The target is a YozE family protein from Ruminococcus sp.: MMTTTHKSPGGFYAWMMENYLNAQNRFADLARDMYEDYCFPHEDDYDAIYDYLVYDCGAATACIAVFRECWKMYQEAYAYA

The starting antibody Fv, with its heavy (H:) and light (L:) chains each numbered sequentially, is: VH: EVQLVQSGAEVKKPGASVKVSCKASGYTFTKFALYWVRQAPGQGLEWIGEIDPKNGDTNFNEKFKSRATLTVDTSTSTAYLELSSLRSEDTAVYYCARAGGDNYWGQGTLVTVSS VL: DIQMTQSPSSLSASVGDRVTITCKASQNIGSSAAWFQQKPGKAPKGLIRSSSKLLSGVPSRFSGSGSGTDFTLTISSLQPEDFATYYCQQHNIEPYTFGQGTKVEIK

The two are predicted to dock like this:
């Protein structure tokens, strides 16, 4: 696929649901946790989600690392080539 | 009410091991990581490592990785820090703390290492 | 490891003074800085998360600011109960290191 400019309509949250909710990997574990957590931020904002995971959830380092990887993949999916 | 209650003070000789317990109550034990932090007398705070009670996964400050073991017993909502090959420099108050912003810490456990 | 360097290491101030403590990270940590207060014989107590967000129950005279590498904790009007040692902490990359501490003494 050629890299072009396009944007996920529902931001990171929707992108995770679309791409990983039904997958079988560690990214899918995060997606399912997000889906089951009514309070998970839907803002397309790295800092808001990071704050939530670290301070509201008290997430272990491995969970935070998975989030960072997912966020990078999300950004790359919508980056200009 | 969230509480973290630690085991009592310990006196150890160099070369021994110590195991400090941290019993959690007032919240779902498996939903928050637990940190261990120490403070030598008159000194600052030093992060030792963390454990995820959900699956037992750990991360350590490399300084402690060869001598520290973190475990949990989910049936008793208790976390443990074991530090082996003790030296006089390990004399400190050891704290457990729940990860997150609401800042729940145990009362601290003084471990004194002296010959 | 990320080093957190606090300034000053100690200070003396009067009740009512404005106190500013700084913390410098050895690399960019975004807004992932926290501040703690510790009184003698007690466990640390959190004050600020995410650089500037005040924790529940913390008096409004405490505030935090900064992003990247430079962070500050401000006490707008020092009270007698604010005599303590203050620590910054980064929560960006493990180990989640603390600054060396700033001791605040009341004259």
């Amino acid at each position: 696929m050629m890299t072009t400019t396009h944007k996920s309509p529902g931001g990171f949250y929707a992108w995770m649901m679309e791409n990983y909710l039904n997958a079988q990997n560690r990214f899918a574990d995060l997606a399912r946790d997000m889906y089951e957590d009514y309070c998970f931020p839907h803002e397309d904002d790295y800092d808001a989600i990071y704050d939530y995971l670290v301070y509201d959830c008290g997430a272990a380092t491995a969970c935070i690392a998975v989030f960072r990887e997912c966020w990078k993949m999300y950004q790359e999916a919508y980056a200009y080539a | 009410e969230v509480q973290l209650v630690q085991s009592g003070a310990e006196v150890k000789k160099p070369g021994a091991s110590v195991k400090v317990s941290c019993k959690a109550s007032g919240y779902t034990f498996t939903k928050f990581a637990l940190y261990w932090v120490r403070q030598a007398p008159g000194q600052g705070l030093e992060w030792i490592g963390e454990i995820d009670p959900k699956n037992g996964d750990t991360n350590f400050n490399e300084k402690f990785k060869s001598r520290a073991t973190l475990t949990v017993d989910t049936s008793t909502s208790t976390a443990y820090l074991e530090l082996s090959s003790l030296r006089s420099e390990d004399t400190a108050v050891y704290y457990c703390a729940r990860a997150g912003g609401d800042n729940y810490w145990g009362q601290g456990t003084l471990v004194t290492v002296s010959s | 490891d990320i080093q957190m360097t606090q300034s000053p290491s100690s200070l003396s101030a009067s009740v009512g003074d404005r106190v500013t403590i700084t913390c410098k990270a050895s690399q960019n940590i975004g807004s992932s800085a926290a501040w703690f207060q510790q009184k003698p014989g007690k466990a640390p107590k959190g004050l600020i998360r995410s650089s500037s967000k005040l924790l529940s129950g913390v008096p409004s005279r405490f505030s935090g600011s900064g992003s990247g590498t430079d962070f500050t904790l401000t006490i707008s009007s020092l009270q007698p109960e604010d005599f303590a040692t203050y620590y910054c902490q980064q929560h960006n990359i493990e180990p989640y290191t603390f600054g060396q501490g700033t001791k605040v003494e009341i004259k």

All structures and binding changes described here are computed predictions rather than measurements.

## Design 1

Q: What does the swap L:K53Q do in CDR-L2?

A: It is predicted to diminish binding sharply. L:Lys53 rests against the target's Asp51 and forms a salt bridge with it, whereas the glutamine version finds no reliable pose. The positive charge probably matters here.

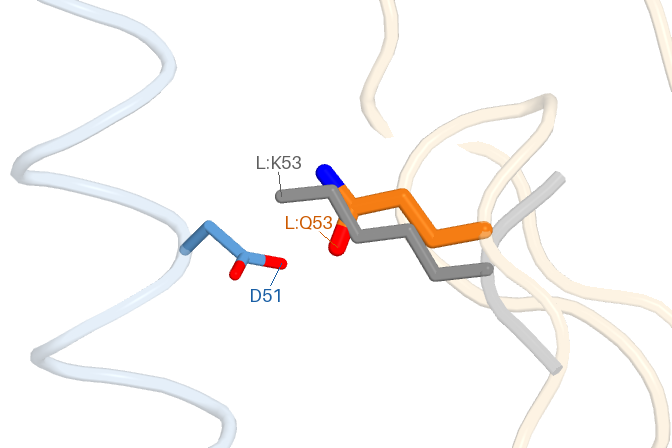
L:K53Q beside target Asp51, with the old side chain gray, the new one orange and target residues blue. Only one of the repeated predictions is pictured each time, with dashes for its possible hydrogen bonds; some don't hold up in repeat predictions, and the text doesn't count them.

## Design 2

Q: How does L:N92D fare in CDR-L3?

A: Predicted binding is essentially unchanged, so the asparagine stays. Its hydrogen bond to target Arg68 becomes a salt bridge, and the backbone hydrogen bond persists. The cost of stripping water from a charge may offset the new attraction.

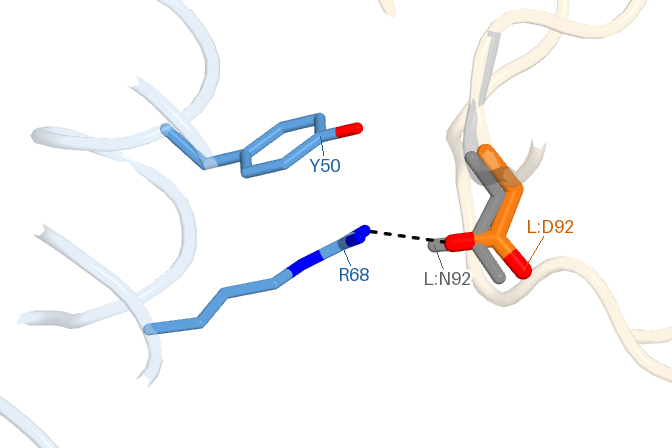
L:N92D with target Tyr50 and Arg68.

## Design 3

Q: What follows from H:N59S + L:S32A, in CDR-H2 and CDR-L1?

A: The modelled interface deteriorates. H:Asn59 packs against target Thr61, which the shorter serine only grazes. L:Ser32 brushes target Tyr50 and Tyr55, while alanine brushes Tyr50 alone. Either swap could be responsible.

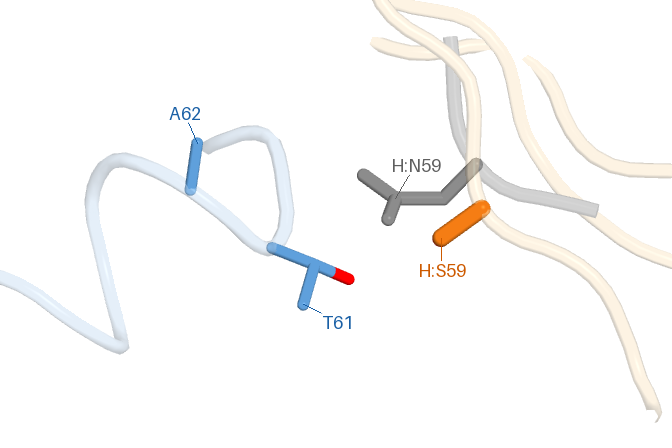
H:N59S with target Thr61 and Ala62.

## Design 4

Q: What about H:N59K on its own?

A: A steep drop in binding is predicted. Where asparagine lies against target Thr61, lysine brings a longer, charged side chain, and no dependable complex emerges. Its length or charge may be hard to accommodate.

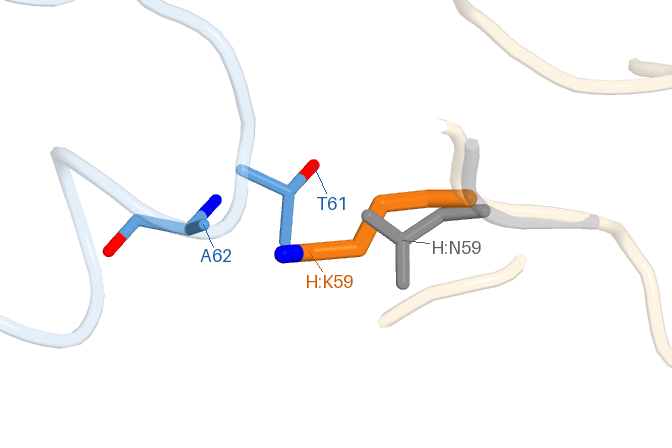
H:N59K laid onto the earlier pose, with target Thr61 and Ala62.

## Design 5

Q: How does CDR-H3 respond to H:G100V?

A: The modelled interface deteriorates badly. H:Gly100 lightly touches target Val54, Tyr55 and Gly58, and with valine the pose becomes uncertain. A branched side chain may not fit, or the loop may need backbone angles that only glycine adopts easily.

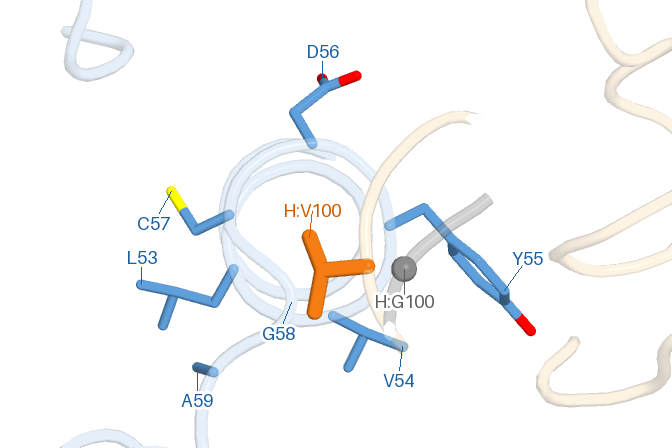
H:G100V laid onto the earlier pose, with the target stretch from Leu53 to Ala59.

## Design 6

Q: What is the effect of H:F32N in CDR-H1?

A: It is predicted to boost binding, and this becomes the working design. H:Phe32 packs against target Cys57 and Gly58, which the smaller, polar asparagine hardly reaches. These contacts do not explain the gain.

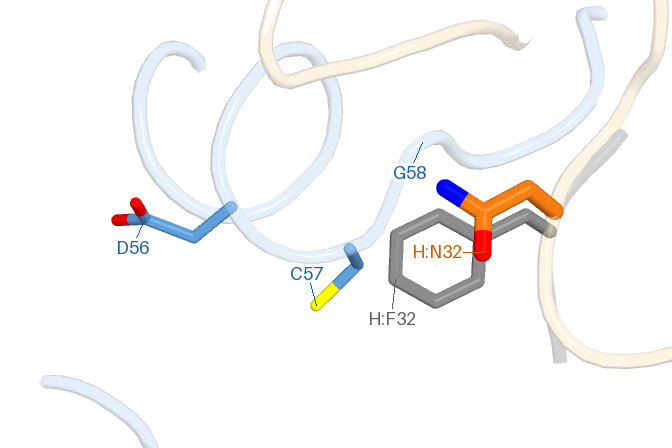
H:F32N with target Asp56, Cys57 and Gly58.

## Design 7

Q: What happens with H:K31L + H:D102G, in CDR-H1 and CDR-H3?

A: Predicted binding diminishes relative to the working design. Leucine, like lysine before it, only skims target Cys57. H:Asp102 has no lasting target contact, while glycine brushes target Tyr55, and H:Asn32 gains a hydrogen bond to the backbone of target Cys57. None of this accounts for the loss or singles out one swap.

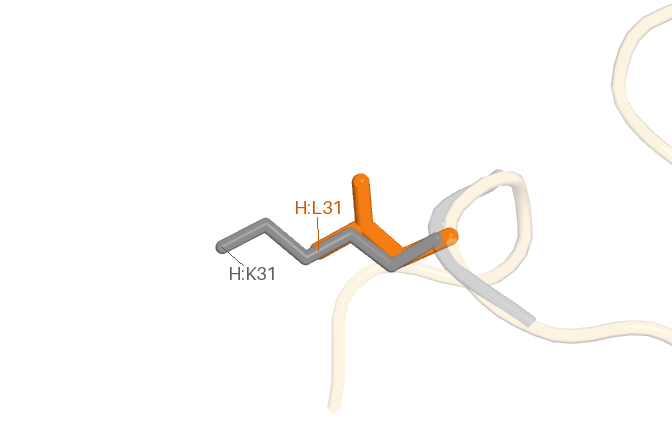
H:K31L, with no target residue near enough to draw.

## Design 8

Q: Where does H:G101K, in CDR-H3, lead?

A: The modelled interface deteriorates. Lysine keeps glycine's backbone-to-backbone hydrogen bond with target Tyr55, packs against that residue and forms a salt bridge with target Asp56. L:Arg49 also gains packing on target Asp51, and L:His91 a hydrogen bond to target Tyr50. The added contacts leave the result unexplained, though loop strain is one possibility.

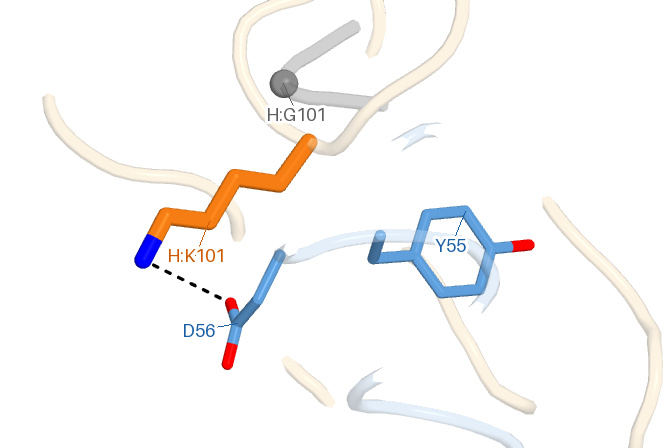
H:G101K with target Tyr55 and Asp56.

## Design 9

Q: How does H:A33L + L:S32D turn out, in CDR-H1 and CDR-L1?

A: The pair is predicted to diminish binding greatly, and no reliable pose is found. Beforehand, H:Ala33 shares a backbone hydrogen bond with target Gly58 and sits against target Ala60, while L:Ser32 grazes target Tyr50. Leucine could crowd that target loop, or aspartate could be repelled by the target's acidic helix.

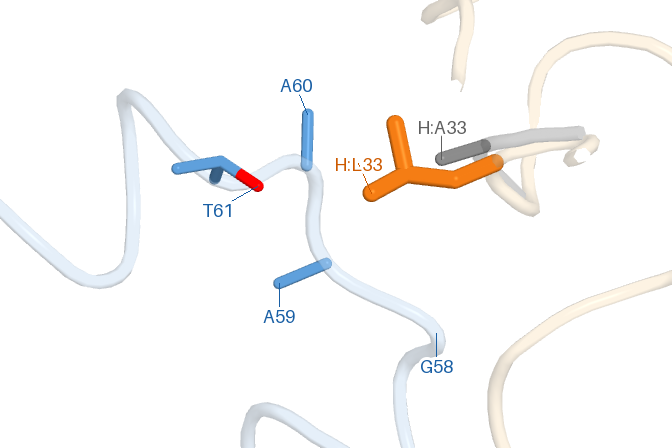
H:A33L laid onto the earlier pose, with target Gly58 through Thr61.

## Design 10

Q: What comes of H:N32D + L:S50P, in CDR-H1 and CDR-L2?

A: The modelled interface deteriorates severely, leaving no trustworthy pose. H:Asn32 has only faint contact with target Cys57 and Gly58, but L:Ser50 hydrogen-bonds to target Asp51. Proline cannot donate that bond, and the new aspartate adds negative charge near target Asp56. Both swaps are plausible causes.

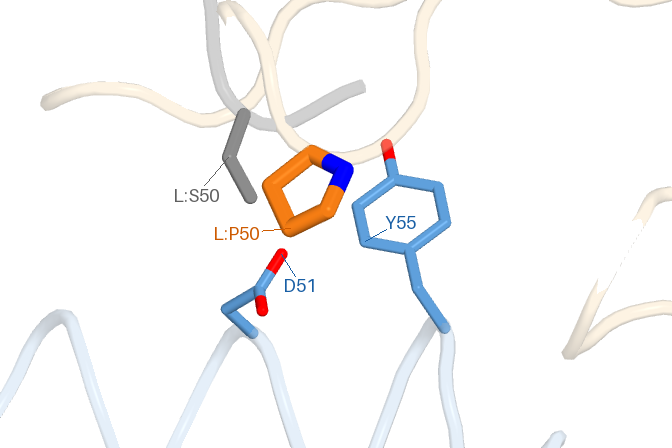
L:S50P laid onto the earlier pose, with target Asp51 and Tyr55.

## Design 11

Q: What does H:A33M do in CDR-H1?

A: Binding is expected to diminish markedly. Alanine fits closely against target Gly58 and Ala60, whereas methionine yields no convincing complex. Even a flexible side chain may be too large where the two backbones meet.

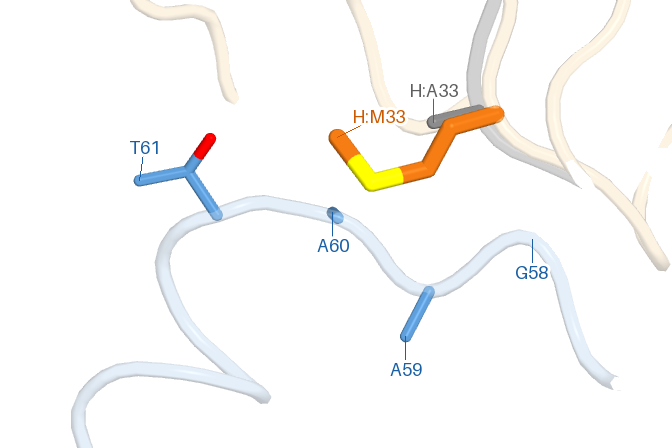
H:A33M laid onto the earlier pose, with target Gly58 through Thr61.

## Design 12

Q: And H:K31W + H:D52I, in CDR-H1 and CDR-H2?

A: The modelled interface deteriorates sharply. In the working design, H:Lys31 just reaches target Cys57 and H:Asp52 packs against target Ala60. With both charges replaced by bulky hydrophobic groups, the binder cannot be placed with confidence. Crowding is possible, but the two effects cannot be separated.

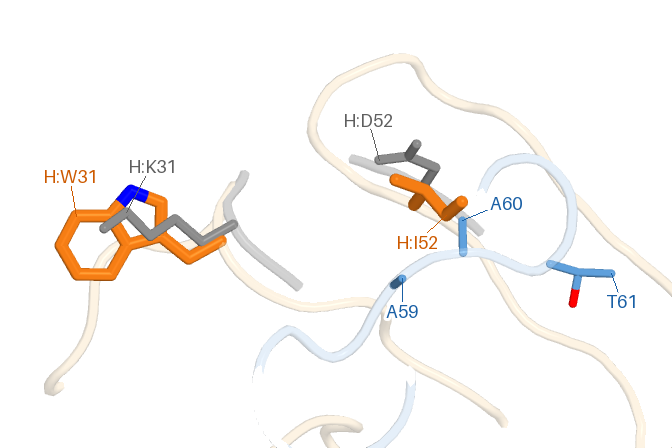
H:K31W + H:D52I laid onto the earlier pose, with target Ala59, Ala60 and Thr61.

## Design 13

Q: How does H:N59A, in CDR-H2, compare with the working design?

A: Predicted binding holds about level, and the swap is not kept. Alanine gives up most of asparagine's contact with target Thr61, so that packing seems dispensable. Its loss alone is therefore unlikely to explain designs 3 and 4.

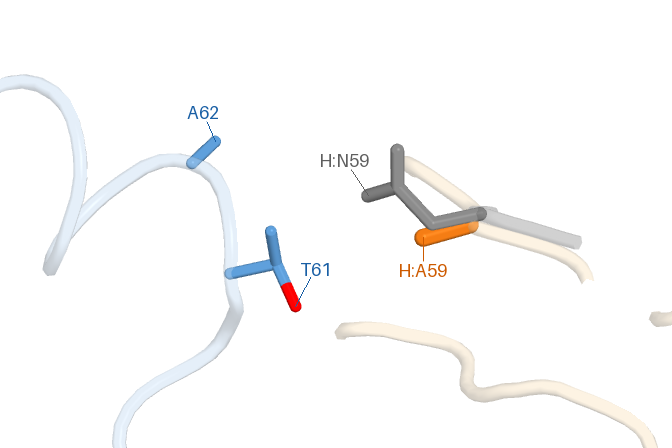
H:N59A with target Thr61 and Ala62.

## Design 14

Q: What follows from L:G30R in CDR-L1?

A: The modelled interface improves, and the swap joins H:F32N in the working design. Glycine makes no consistent contact, but arginine lies against target Tyr46 and forms a salt bridge with target Asp47. Its reach and charge appear to extend the interface along the acidic helix.

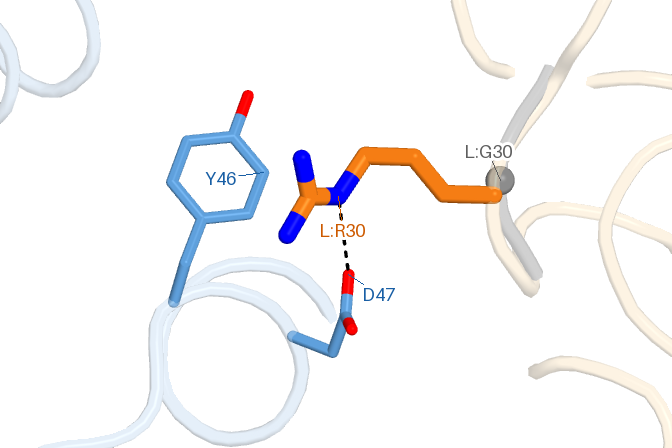
L:G30R with target Tyr46 and Asp47.

## Design 15

Q: What is the effect of the framework swap L:R49L?

A: It is predicted to diminish binding greatly. Leucine preserves arginine's packing on target Tyr55 but loses the salt bridges to target Asp51 and Asp56. L:His91 also stops packing on target Val54, and L:Asn92 loses a backbone hydrogen bond to target Tyr50. New contacts, from L:Ser32 to target Tyr50 and from L:Lys53 and L:Leu54 to target Tyr55, apparently cannot make up for these losses.

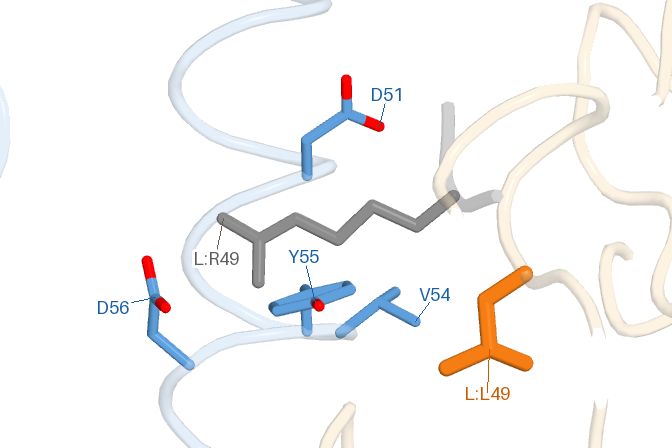
L:R49L with target Asp51, Val54, Tyr55 and Asp56.

## Design 16

Q: What about L:R49V at the same position?

A: Again the modelled interface deteriorates severely, this time without a dependable pose. Short, uncharged valine cannot reproduce arginine's salt bridges to target Asp51 and Asp56. Together with leucine, it suggests that hydrophobic character is not enough here.

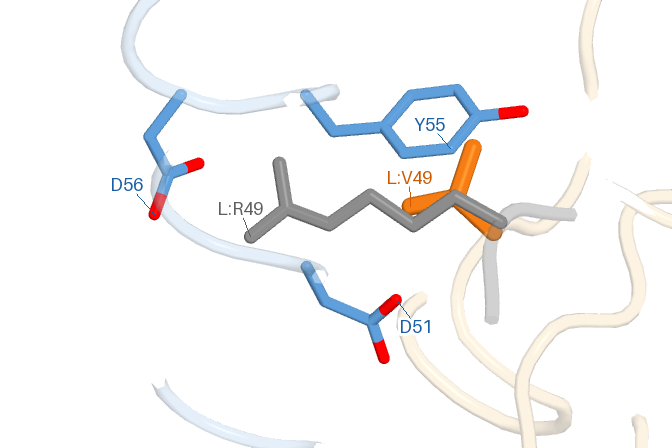
L:R49V with target Asp51, Tyr55 and Asp56.

## Design 17

Q: How does H:A33L behave alone?

A: Predicted binding falls steeply, and no reliable pose remains. Leucine is thus sufficient for a loss like that in design 9, although the effect of L:S32D stays unknown. Like methionine, it probably disrupts alanine's close approach to target Gly58 and Ala60.

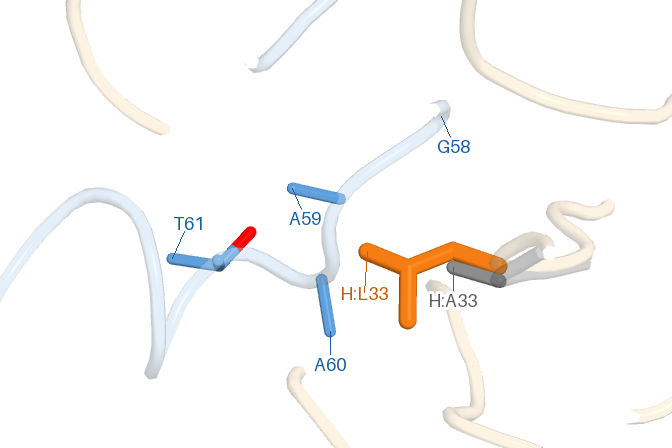
H:A33L alone laid onto the earlier pose, with target Gly58 through Thr61.

## Design 18

Q: What happens with L:S31K + L:I93D, in CDR-L1 and CDR-L3?

A: The pair is predicted to boost binding, and both swaps are kept. L:Ser31 has no stable contact, whereas lysine packs against target Asp47. L:Ile93 only grazes target Arg68, whereas aspartate forms a salt bridge with it. Each new charge complements its target neighbour, but neither can be credited alone.

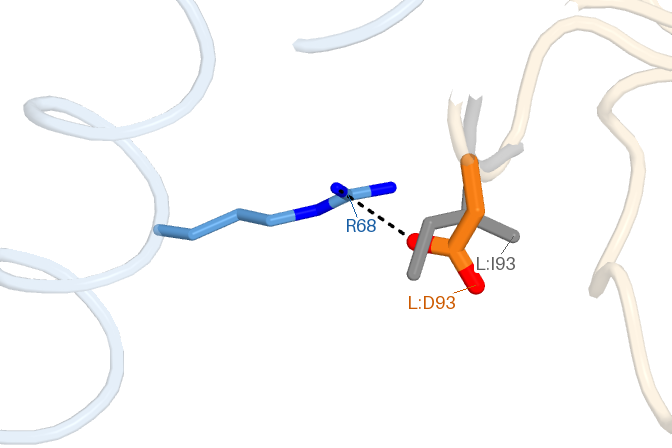
L:I93D with target Arg68.

## What this target wants

Design 18 is the best overall, carrying H:F32N + L:G30R + L:S31K + L:I93D. It is predicted to bind far better than the starting design, with moderate confidence in the modelled interface.

Its sequence is: VH: EVQLVQSGAEVKKPGASVKVSCKASGYTFTKNALYWVRQAPGQGLEWIGEIDPKNGDTNFNEKFKSRATLTVDTSTSTAYLELSSLRSEDTAVYYCARAGGDNYWGQGTLVTVSS VL: DIQMTQSPSSLSASVGDRVTITCKASQNIRKSAAWFQQKPGKAPKGLIRSSSKLLSGVPSRFSGSGSGTDFTLTISSLQPEDFATYYCQQHNDEPYTFGQGTKVEIK

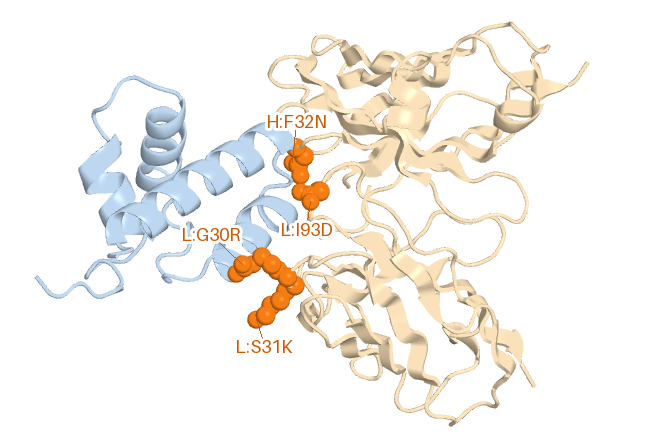
The final complex, with the target pale blue, the binder pale orange and side chains that differ from the start as orange spheres.

The predictions favor positive side chains along the target's acidic helix: L:Arg49 at Asp51 and Asp56, L:Lys53 at Asp51, and L:Arg30 at Asp47. On the same helix, L:Ser50 hydrogen-bonds to Asp51 and L:His91 meets Tyr50 and Val54. Target Arg68 accepts either asparagine or aspartate at L:92. L:Lys31 by target Asp47 and L:Asp93 by target Arg68 are favored as a pair.

Around the target's Gly58 to Thr61, the predictions favor a close fit. Small H:Ala33 and H:Ala99 sit against this stretch, H:Asp52 packs on its Ala60, and polar H:Glu50 and L:Tyr96 hydrogen-bond to its Thr61. Glycine is preferred over the alternatives tried at H:100 and H:101, and asparagine over phenylalanine at H:32.

They argue against bulk at H:33, lysine at H:59 and removal of the positive charge at L:49 or L:53. Extra contacts alone do not ensure better predicted binding: this target appears to want complementary charges where there is room, and small residues where the backbones meet.